# Questioning a nanobody's grip on Cas2, one variant at a time

The target is Cas2, a CRISPR-associated endonuclease from *Bifidobacterium crudilactis*, possibly one domain of it. The binder is a nanobody.

Target sequence: MLVIVAYDVNVGTPQGRRRLRLVAKMCKKYGQRVQNSVFECSVTPSDYLVLKHNLQQLIDTESDSLRYYNLGANYSNRIEHIGAQRHLPTDDVMMV
Starting binder sequence: QVQLQESGGGLVQPGGSLRLSCAASGLTSSVYILSWYRQAPGKERELVATTVLGGTRTQYADSVKGRFTISRDNAKNTVSLQMNSLKPEDTAVYYCNLEKLTKDGSRNYWGQGTQVTVSS

This is the structural model for those sequences.
């Protein structure tokens, strides 16, 4: 299944900047960056549970946020991309 | 304290197989990434394979894809690297690396290394 992971980490402190880097590092293990703080992760249900638990341990819930959009298995018609492509082939990126 | 112990290195002929193991002790409930690195004489240390502990996702360097496989026993905190179809270019010291990730940062731990030699 494809899950969109979007995060917003408070980078107003050095510690927040470190958290941002570690969140991205963990997301890179499961997917591909499509925007600065947005990853497309192709995962099994068991890997999805591990990803969620690990990211929750890496954020500060008082200042950061995580959002997960589960697009399921048939996701290609739910993604539309317009504009410059930073880390993806043309036509694979959704606006979220 | 986290400690890592590699084992399983040795001498093997081209086309042969070896299985490396990395035993980790002192782990907590934190997020860990376990990786295998190798360093040939006169070269920089390079990533071979990596996995997130507790999950099934693995990633391999292009030079070893299809030949090397990570497997693990999470109950024993042991990760193995099965190396098949070995080539002389695979000759190196192999290191186990564990990266502990927390919201406060990350820390890396390294094993002593185990020598793998592929020659006729």
């Amino acid at each position: 299944m494809l899950v969109i992971v979007a995060y917003d980490v408070n980078v107003g402190t050095p510690q927040g900047r470190r958290r941002l880097r570690l969140v991205a590092k963990m997301c890179k293990k499961y997917g591909q960056r499509v925007q600065n703080s947005v990853f497309e992760c192709s995962v099994t249900p068991s890997d999805y549970l591990v990803l969620k638990h690990n990211l929750q341990q890496l954020i500060d819930t008082e200042s950061d946020s995580l959002r997960y959009y589960n697009l399921g298995a048939n996701y290609s018609n739910r993604i539309e991309h317009i504009g410059a492509q930073r880390h993806l082939p043309t036509d694979d990126v959704m606006m979220v | 304290q986290v400690q890592l112990q590699e084992s399983g290195g040795g001498l093997v002929q081209p086309g042969g197989s070896l299985r490396l193991s990395c035993a980790a002790s002192g782990l907590t409930s934190s997020v860990y990434i376990l990786s295998w690195y190798r360093q040939a004489p006169g070269k920089e240390r390079e990533l071979v394979a990596t996995t997130v502990l507790g999950g099934t996702r693995t990633q391999y360097a292009d030079s070893v894809k299809g030949r090397f496989t990570i497997s693990r026993d999470n109950a024993k905190n042991t990760v193995s690297l099965q190396m098949n179809s070995l080539k002389p270019e695979d000759t190196a010291v192999y290191y186990c690396n564990l990266e502990k990730l927390t919201k406060d940062g990350s820390r890396n731990y390294w094993g002593q290394g185990t020598q793998v030699t592929v020659s006729s």

The site is mostly helical. Target residues R18, R19, K25, K28 and K29 make it positively charged, L22, M26, V50 and L58 offer greasy surface, and D47 supplies a negative charge. The binder meets it with three loops, CDR1, CDR2 and CDR3. Binder numbers simply count along the chain, not by an antibody scheme.

Whether a mutation helps or hurts is a computer prediction here, as are the structures; no experiment has checked either. Each variant is compared with the reference, the best design so far, and replaces it only if predicted to bind better.

## V to S at position 31, Q to E at position 59

**Problem:** In CDR1, V31 rests against target N54 and Q57. In CDR2, the Q59 side chain hydrogen-bonds to the backbone of K28 and lies against K29. Can I order V to S at position 31 with Q to E at position 59 without worrying about losing binding?

**Solution:** No, binding likely drops, and by a large margin. The reference stays. Neither new residue is placed reliably in the model. S is smaller and more polar than V, which may weaken the CDR1 contact, but the pair cannot be untangled.

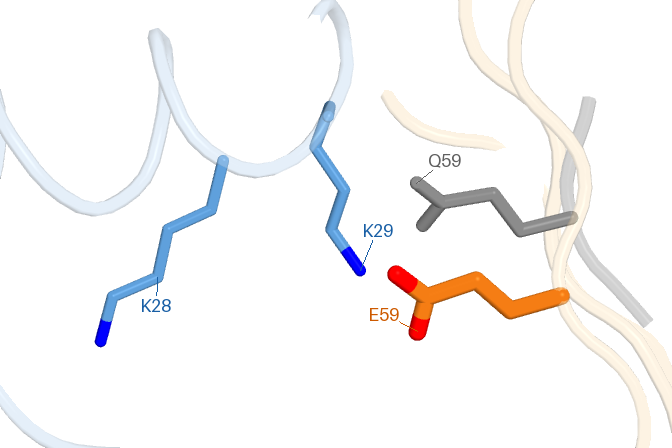
Q to E at position 59, with the old side chain gray, the new one orange, and target residues K28 and K29 blue. Here and below, any dashes link polar atoms that lie close in one sampled model; some don't hold up in repeat predictions, and the text doesn't count them.

## V to I at position 31, L to V at position 101, D to W at position 104

**Problem:** V31 touches N54 and Q57. In CDR3, L101 sits against target L22 and L58, and D104 hydrogen-bonds to Q15. Should this triple mutation be avoided?

**Solution:** Yes, binding is predicted to drop sharply, so the reference is unchanged. The model gives no dependable position for any of the three. V is smaller than L, so position 101 may fill its greasy contact less well; the blame remains shared.

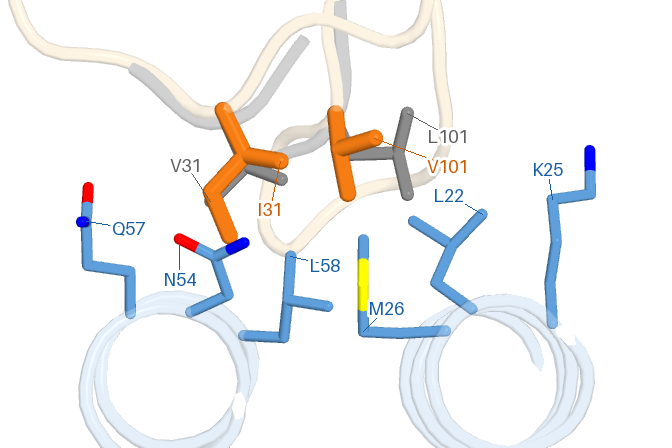
V to I at position 31 and L to V at position 101, laid onto the earlier design's pose, with target residues L22, K25, M26, N54, Q57 and L58.

## L to I at position 101, K to R at position 103

**Problem:** L101 contacts L22 and L58, while its CDR3 neighbor K103 lies along R19 and L58. Both mutations are conservative: one greasy residue for another, one positive charge for another. We would like to know, if possible, whether this variant should be considered a downgrade from the reference.

**Solution:** Yes, a large predicted downgrade, and the mutations are dropped. The new side chains have no trustworthy placement. Since greasiness and charge are both kept, the contacts do not explain the size of the loss.

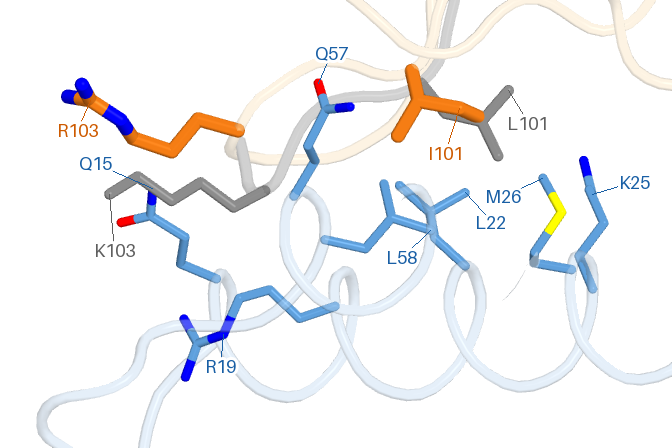
K to R at position 103 and L to I at position 101, laid onto the earlier design's pose, with target residues Q15, R19, L22, K25, M26, Q57 and L58.

## T to A at position 50, L to R at position 101

**Problem:** T50, in CDR2, hydrogen-bonds to K29 on the target. L101 again covers L22 and L58. Assume T to A at position 50 and L to R at position 101 were introduced. Is binding to the target predicted to drop?

**Solution:** Yes, it is predicted to drop, and steeply; the reference holds its place. Neither replacement settles into a reliable pose. A plausible reason is that R puts a charge where a greasy side chain met greasy neighbors, though A also lacks the hydroxyl of T.

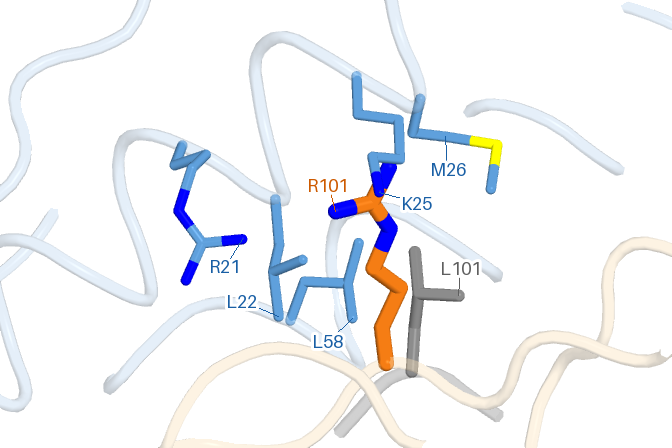
L to R at position 101, laid onto the earlier design's pose, with target residues R21, L22, K25, M26 and L58.

## I to V at position 33, E to K at position 99, K to L at position 103

**Problem:** I33, in CDR1, lies against K25, M26 and K29. E99, in CDR3, forms a salt bridge with K25. K103 touches R19 and L58. Could these three mutations give the binder a tighter hold on the target?

**Solution:** No, a much looser hold is predicted, and none is kept. All three new residues lack a confident position. K at position 99 would face target K25 with like charge, a likely contributor, but the other two mutations may matter as well.

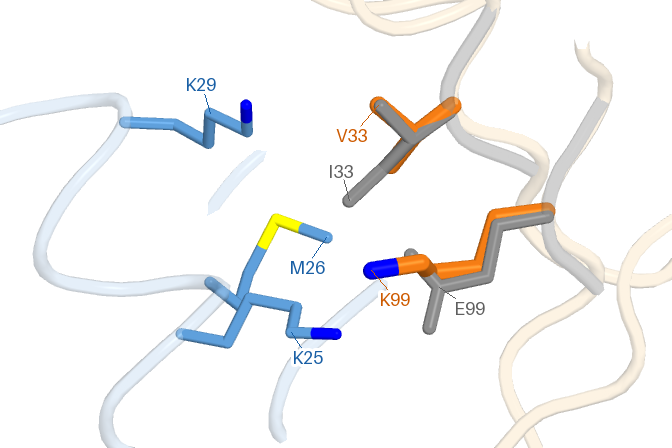
I to V at position 33 and E to K at position 99, laid onto the earlier design's pose, with target residues K25, M26 and K29.

## S to Y at position 30, G to I at position 54

**Problem:** S30, in CDR1, has no steady contact with the target, and G54, in CDR2, only grazes V50. Can I order S to Y at position 30 with G to I at position 54 without worrying about losing binding?

**Solution:** No, binding likely falls a long way, and the reference stays. The model cannot place Y30 or I54 with confidence. Both are far bulkier than what they replace, which may be hard to accommodate, but the contacts themselves do not settle it.

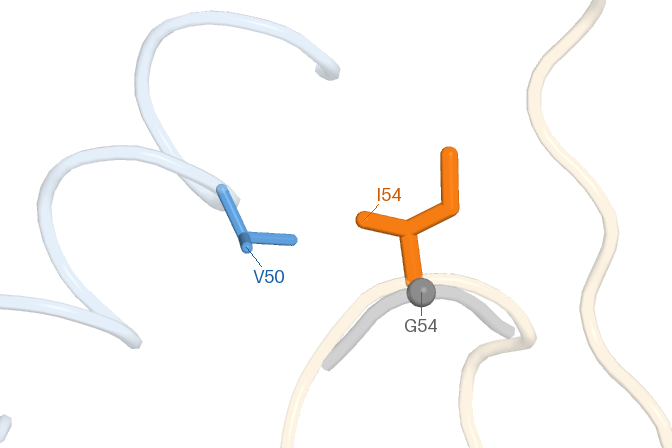
G to I at position 54, with target residue V50.

## S to N at position 29, V to P at position 31

**Problem:** S29 has no steady target contact. Two residues on, V31 rests against N54 and Q57. Should S to N at position 29 with V to P at position 31 be avoided?

**Solution:** No, the pair is predicted to improve binding, and this variant becomes the reference. P31 keeps N54 and Q57 and adds L58, while N29 comes lightly against H53. Binder R57 loses its salt bridge with D47. The extra greasy contact at L58 may help outweigh that loss, though the two mutations were not separated.

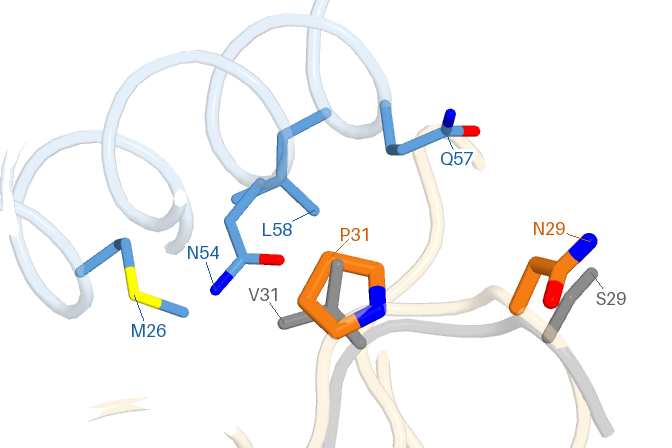
V to P at position 31 and S to N at position 29, with target residues M26, N54, Q57 and L58.

## I to L at position 33, G to L at position 105

**Problem:** I33 contacts K25, M26 and K29. G105, in CDR3, has only a faint contact with L22. We would like to know, if possible, whether this variant should be considered a downgrade from the reference.

**Solution:** Yes, a large predicted downgrade; both mutations are discarded. L33 and L105 are left without a dependable pose. L is much larger than G, so crowding at position 105 is one possibility, but the change at position 33 could also contribute.

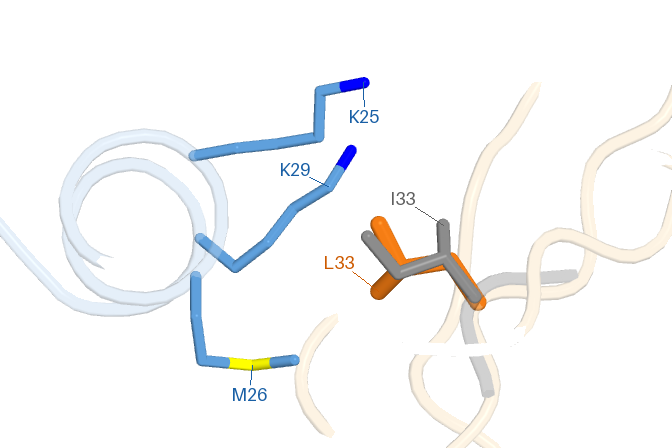
I to L at position 33, laid onto the earlier design's pose, with target residues K25, M26 and K29.

## T to R at position 56, L to F at position 101

**Problem:** T56, in CDR2, hydrogen-bonds to target D47 through both its backbone and its side chain. L101 sits against L22 and L58. Assume T to R at position 56 and L to F at position 101 were introduced. Is binding to the target predicted to drop?

**Solution:** Yes, a steep drop is predicted, and the reference is unchanged. Neither new side chain is reliably positioned. R and F are both larger than the residues they replace, so poor fit is a reasonable guess at either position.

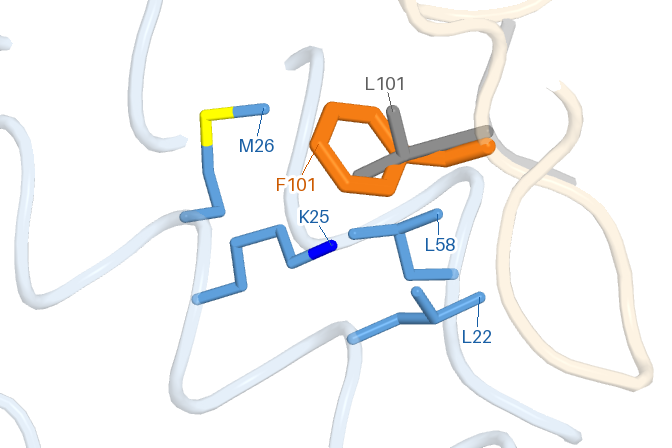
L to F at position 101, laid onto the earlier design's pose, with target residues L22, K25, M26 and L58.

## R to K at position 57, D to Y at position 104

**Problem:** In the reference, the R57 side chain hydrogen-bonds to the backbone of Y30 and S42 and lies against Y30. D104 makes only slight contact with R18. Could R to K at position 57 with D to Y at position 104 give the binder a tighter hold on the target?

**Solution:** Yes, a tighter hold is predicted, and both mutations carry forward. K57 keeps the bond to the S42 backbone and the contact with Y30, and adds V43. Y104 still only skims R18, while K103 gains I59. Removing an acid near R18 could cost some attraction, so the gain probably lies elsewhere; the contacts do not say which mutation brings it.

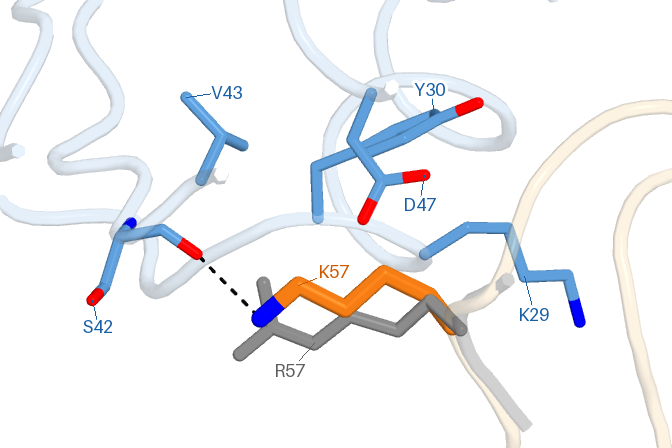
R to K at position 57, with target residues K29, Y30, S42, V43 and D47.

## N to F at position 29, P to V at position 31

**Problem:** N29 now hydrogen-bonds to Q57 through its backbone, and P31 contacts N54, Q57 and L58. Can I order N to F at position 29 with P to V at position 31 without worrying about losing binding?

**Solution:** No, binding likely drops heavily, so N29 and P31 stay. The model is unsure where F29 and V31 go. F is large and greasy where N is polar, which may suit this edge poorly, but the return to V is mixed in.

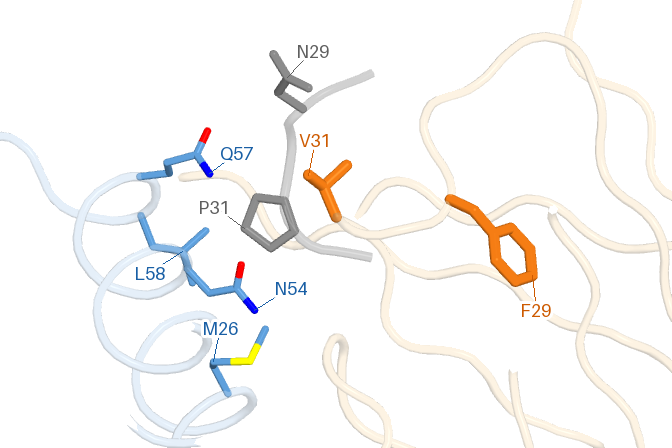
P to V at position 31 and N to F at position 29, laid onto the earlier design's pose, with target residues M26, N54, Q57 and L58.

## I to L at position 33, G to N at position 54

**Problem:** I33 still covers K25, M26 and K29, and G54 still only grazes V50. Should I to L at position 33 with G to N at position 54 be avoided?

**Solution:** Yes, binding is predicted to drop by a wide margin, and the reference stands. Neither L33 nor N54 has a confident placement. I and L are equally greasy and similar in size, so shape may matter at position 33, unless the added bulk at position 54 is responsible.

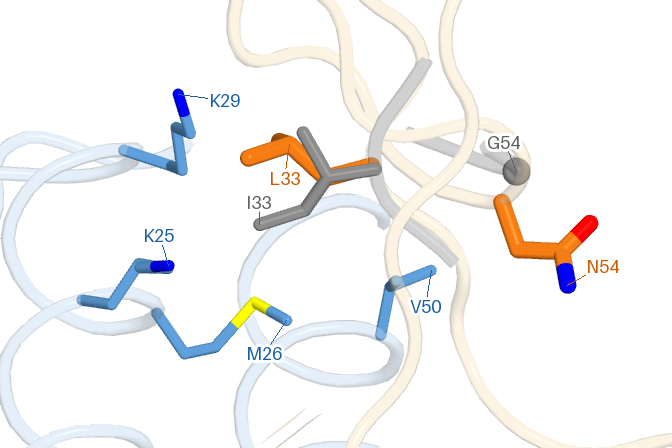
I to L at position 33 and G to N at position 54, laid onto the earlier design's pose, with target residues K25, M26, K29 and V50.

## P to N at position 31, T to R at position 56

**Problem:** P31 touches N54, Q57 and L58. T56 holds D47 through backbone and side-chain hydrogen bonds and also lies against it. We would like to know, if possible, whether this variant should be considered a downgrade from the reference.

**Solution:** Yes, a large predicted downgrade, with neither mutation kept. Both new residues lack a reliable pose. N is more polar than P, which may suit the contact with L58 less well, but R56 arrives at the same time.

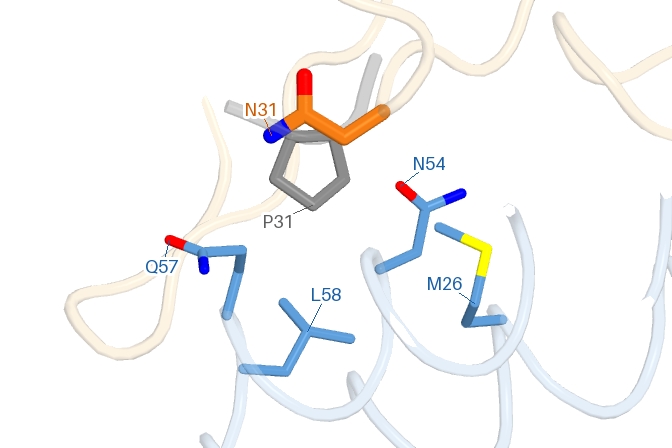
P to N at position 31, with target residues M26, N54, Q57 and L58.

## V to N at position 52, L to V at position 101

**Problem:** V52, in CDR2, lies against M26, K29 and Y30. L101 covers L22 and L58. Assume V to N at position 52 and L to V at position 101 were introduced. Is binding to the target predicted to drop?

**Solution:** Yes, predicted to drop, again by a lot, and the reference remains. No confident position emerges for N52 or V101. The likely theme is lost greasy contact, since N is polar and V is smaller than L, but the shares are unknown.

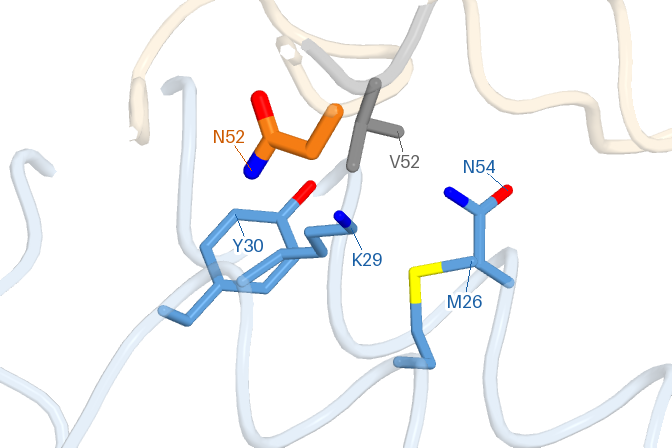
V to N at position 52, laid onto the earlier design's pose, with target residues M26, K29, Y30 and N54.

## P to V at position 31, Y to D at position 104

**Problem:** P31 contacts N54, Q57 and L58, and Y104 skims R18. This variant returns both positions to their starting residues. Could it give the binder a tighter hold on the target?

**Solution:** No, a much looser hold is predicted, and P31 and Y104 are retained. Here the new residues are placed clearly. V31 keeps N54 and Q57 but loses L58, D104 still only skims R18, and N29 loses its backbone bond to Q57. The lost CDR1 contacts may explain part of the drop.

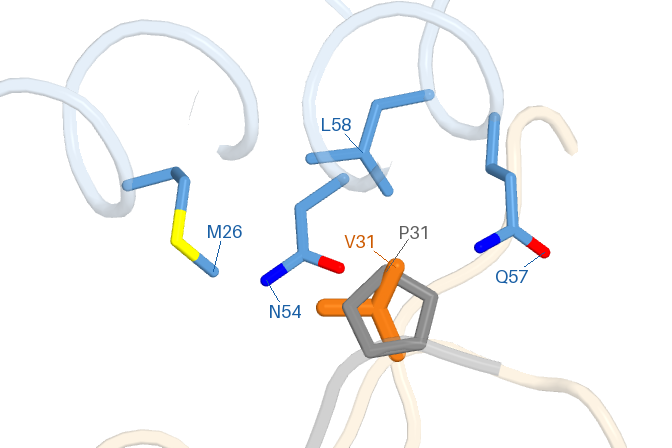
P to V at position 31, with target residues M26, N54, Q57 and L58.

## G to S at position 55, T to S at position 56, Q to E at position 59

**Problem:** All three positions are in CDR2. G55 lightly touches D47 and V50. T56 lies against D47 and hydrogen-bonds to it through backbone and side chain. Q59 bonds to the K28 backbone and lies against K29. Can I order this triple variant without worrying about losing binding?

**Solution:** Yes, binding should improve, and all three mutations are adopted. S55 gains a hydrogen bond to D47 and contact with Y30, S56 keeps both bonds to D47, and E59 forms a salt bridge with K29. N29 shifts its backbone bond from Q57 to H53, and E99 loses some contact with K25. Opposite charges at E59 and K29 plausibly help, though the credit is shared.

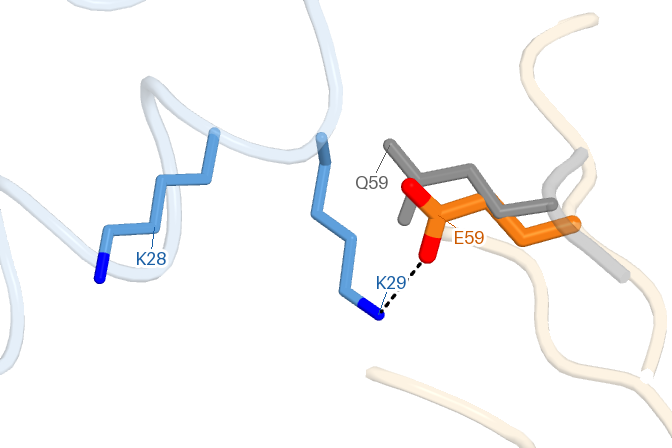
Q to E at position 59, with target residues K28 and K29.

## The final design

The last variant is the overall best, predicted to bind far better than the start. It carries N29, P31, S55, S56, K57, E59 and Y104.

Final binder sequence: QVQLQESGGGLVQPGGSLRLSCAASGLTNSPYILSWYRQAPGKERELVATTVLGSSKTEYADSVKGRFTISRDNAKNTVSLQMNSLKPEDTAVYYCNLEKLTKYGSRNYWGQGTQVTVSS

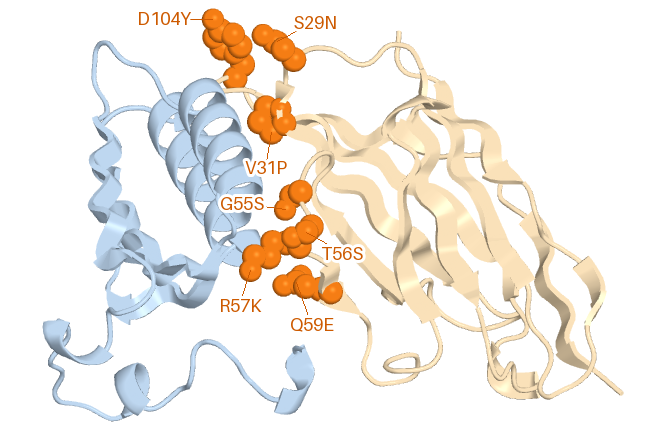
The whole final complex, with the target pale blue, the binder pale orange, and the side chains that differ from the start shown as orange spheres.

## What this target wants from a binder

The predictions favor a greasy center with charges matched around it. L101 meets L22 and L58, and every replacement tried there (V, I, R and F) falls in a variant predicted to be far worse. I33 and V52 also look best left greasy and unchanged. Each of these tests included other mutations, so the warnings are strong hints, not proof.

At position 31, P is favored over the alternatives tried, perhaps because it reaches L58 as well as N54 and Q57. Its partner mutations keep that lesson provisional.

Around the edge, the predictions favor acids facing the target's lysines: E99 with K25, and E59 with K29. E59 appears in one poor variant and one good one, so its surroundings matter. Near D47, small hydroxyl residues at positions 55 and 56 fit the best model, while both variants with R56 do badly. K57 works beside Y30 and S42, and K103 is best kept.

What to avoid, on this evidence, is a positive charge at position 99, a polar or charged residue in the greasy center, and added bulk at G54 or G105. Even conservative swaps deserve caution, and mutations tested together deserve testing apart.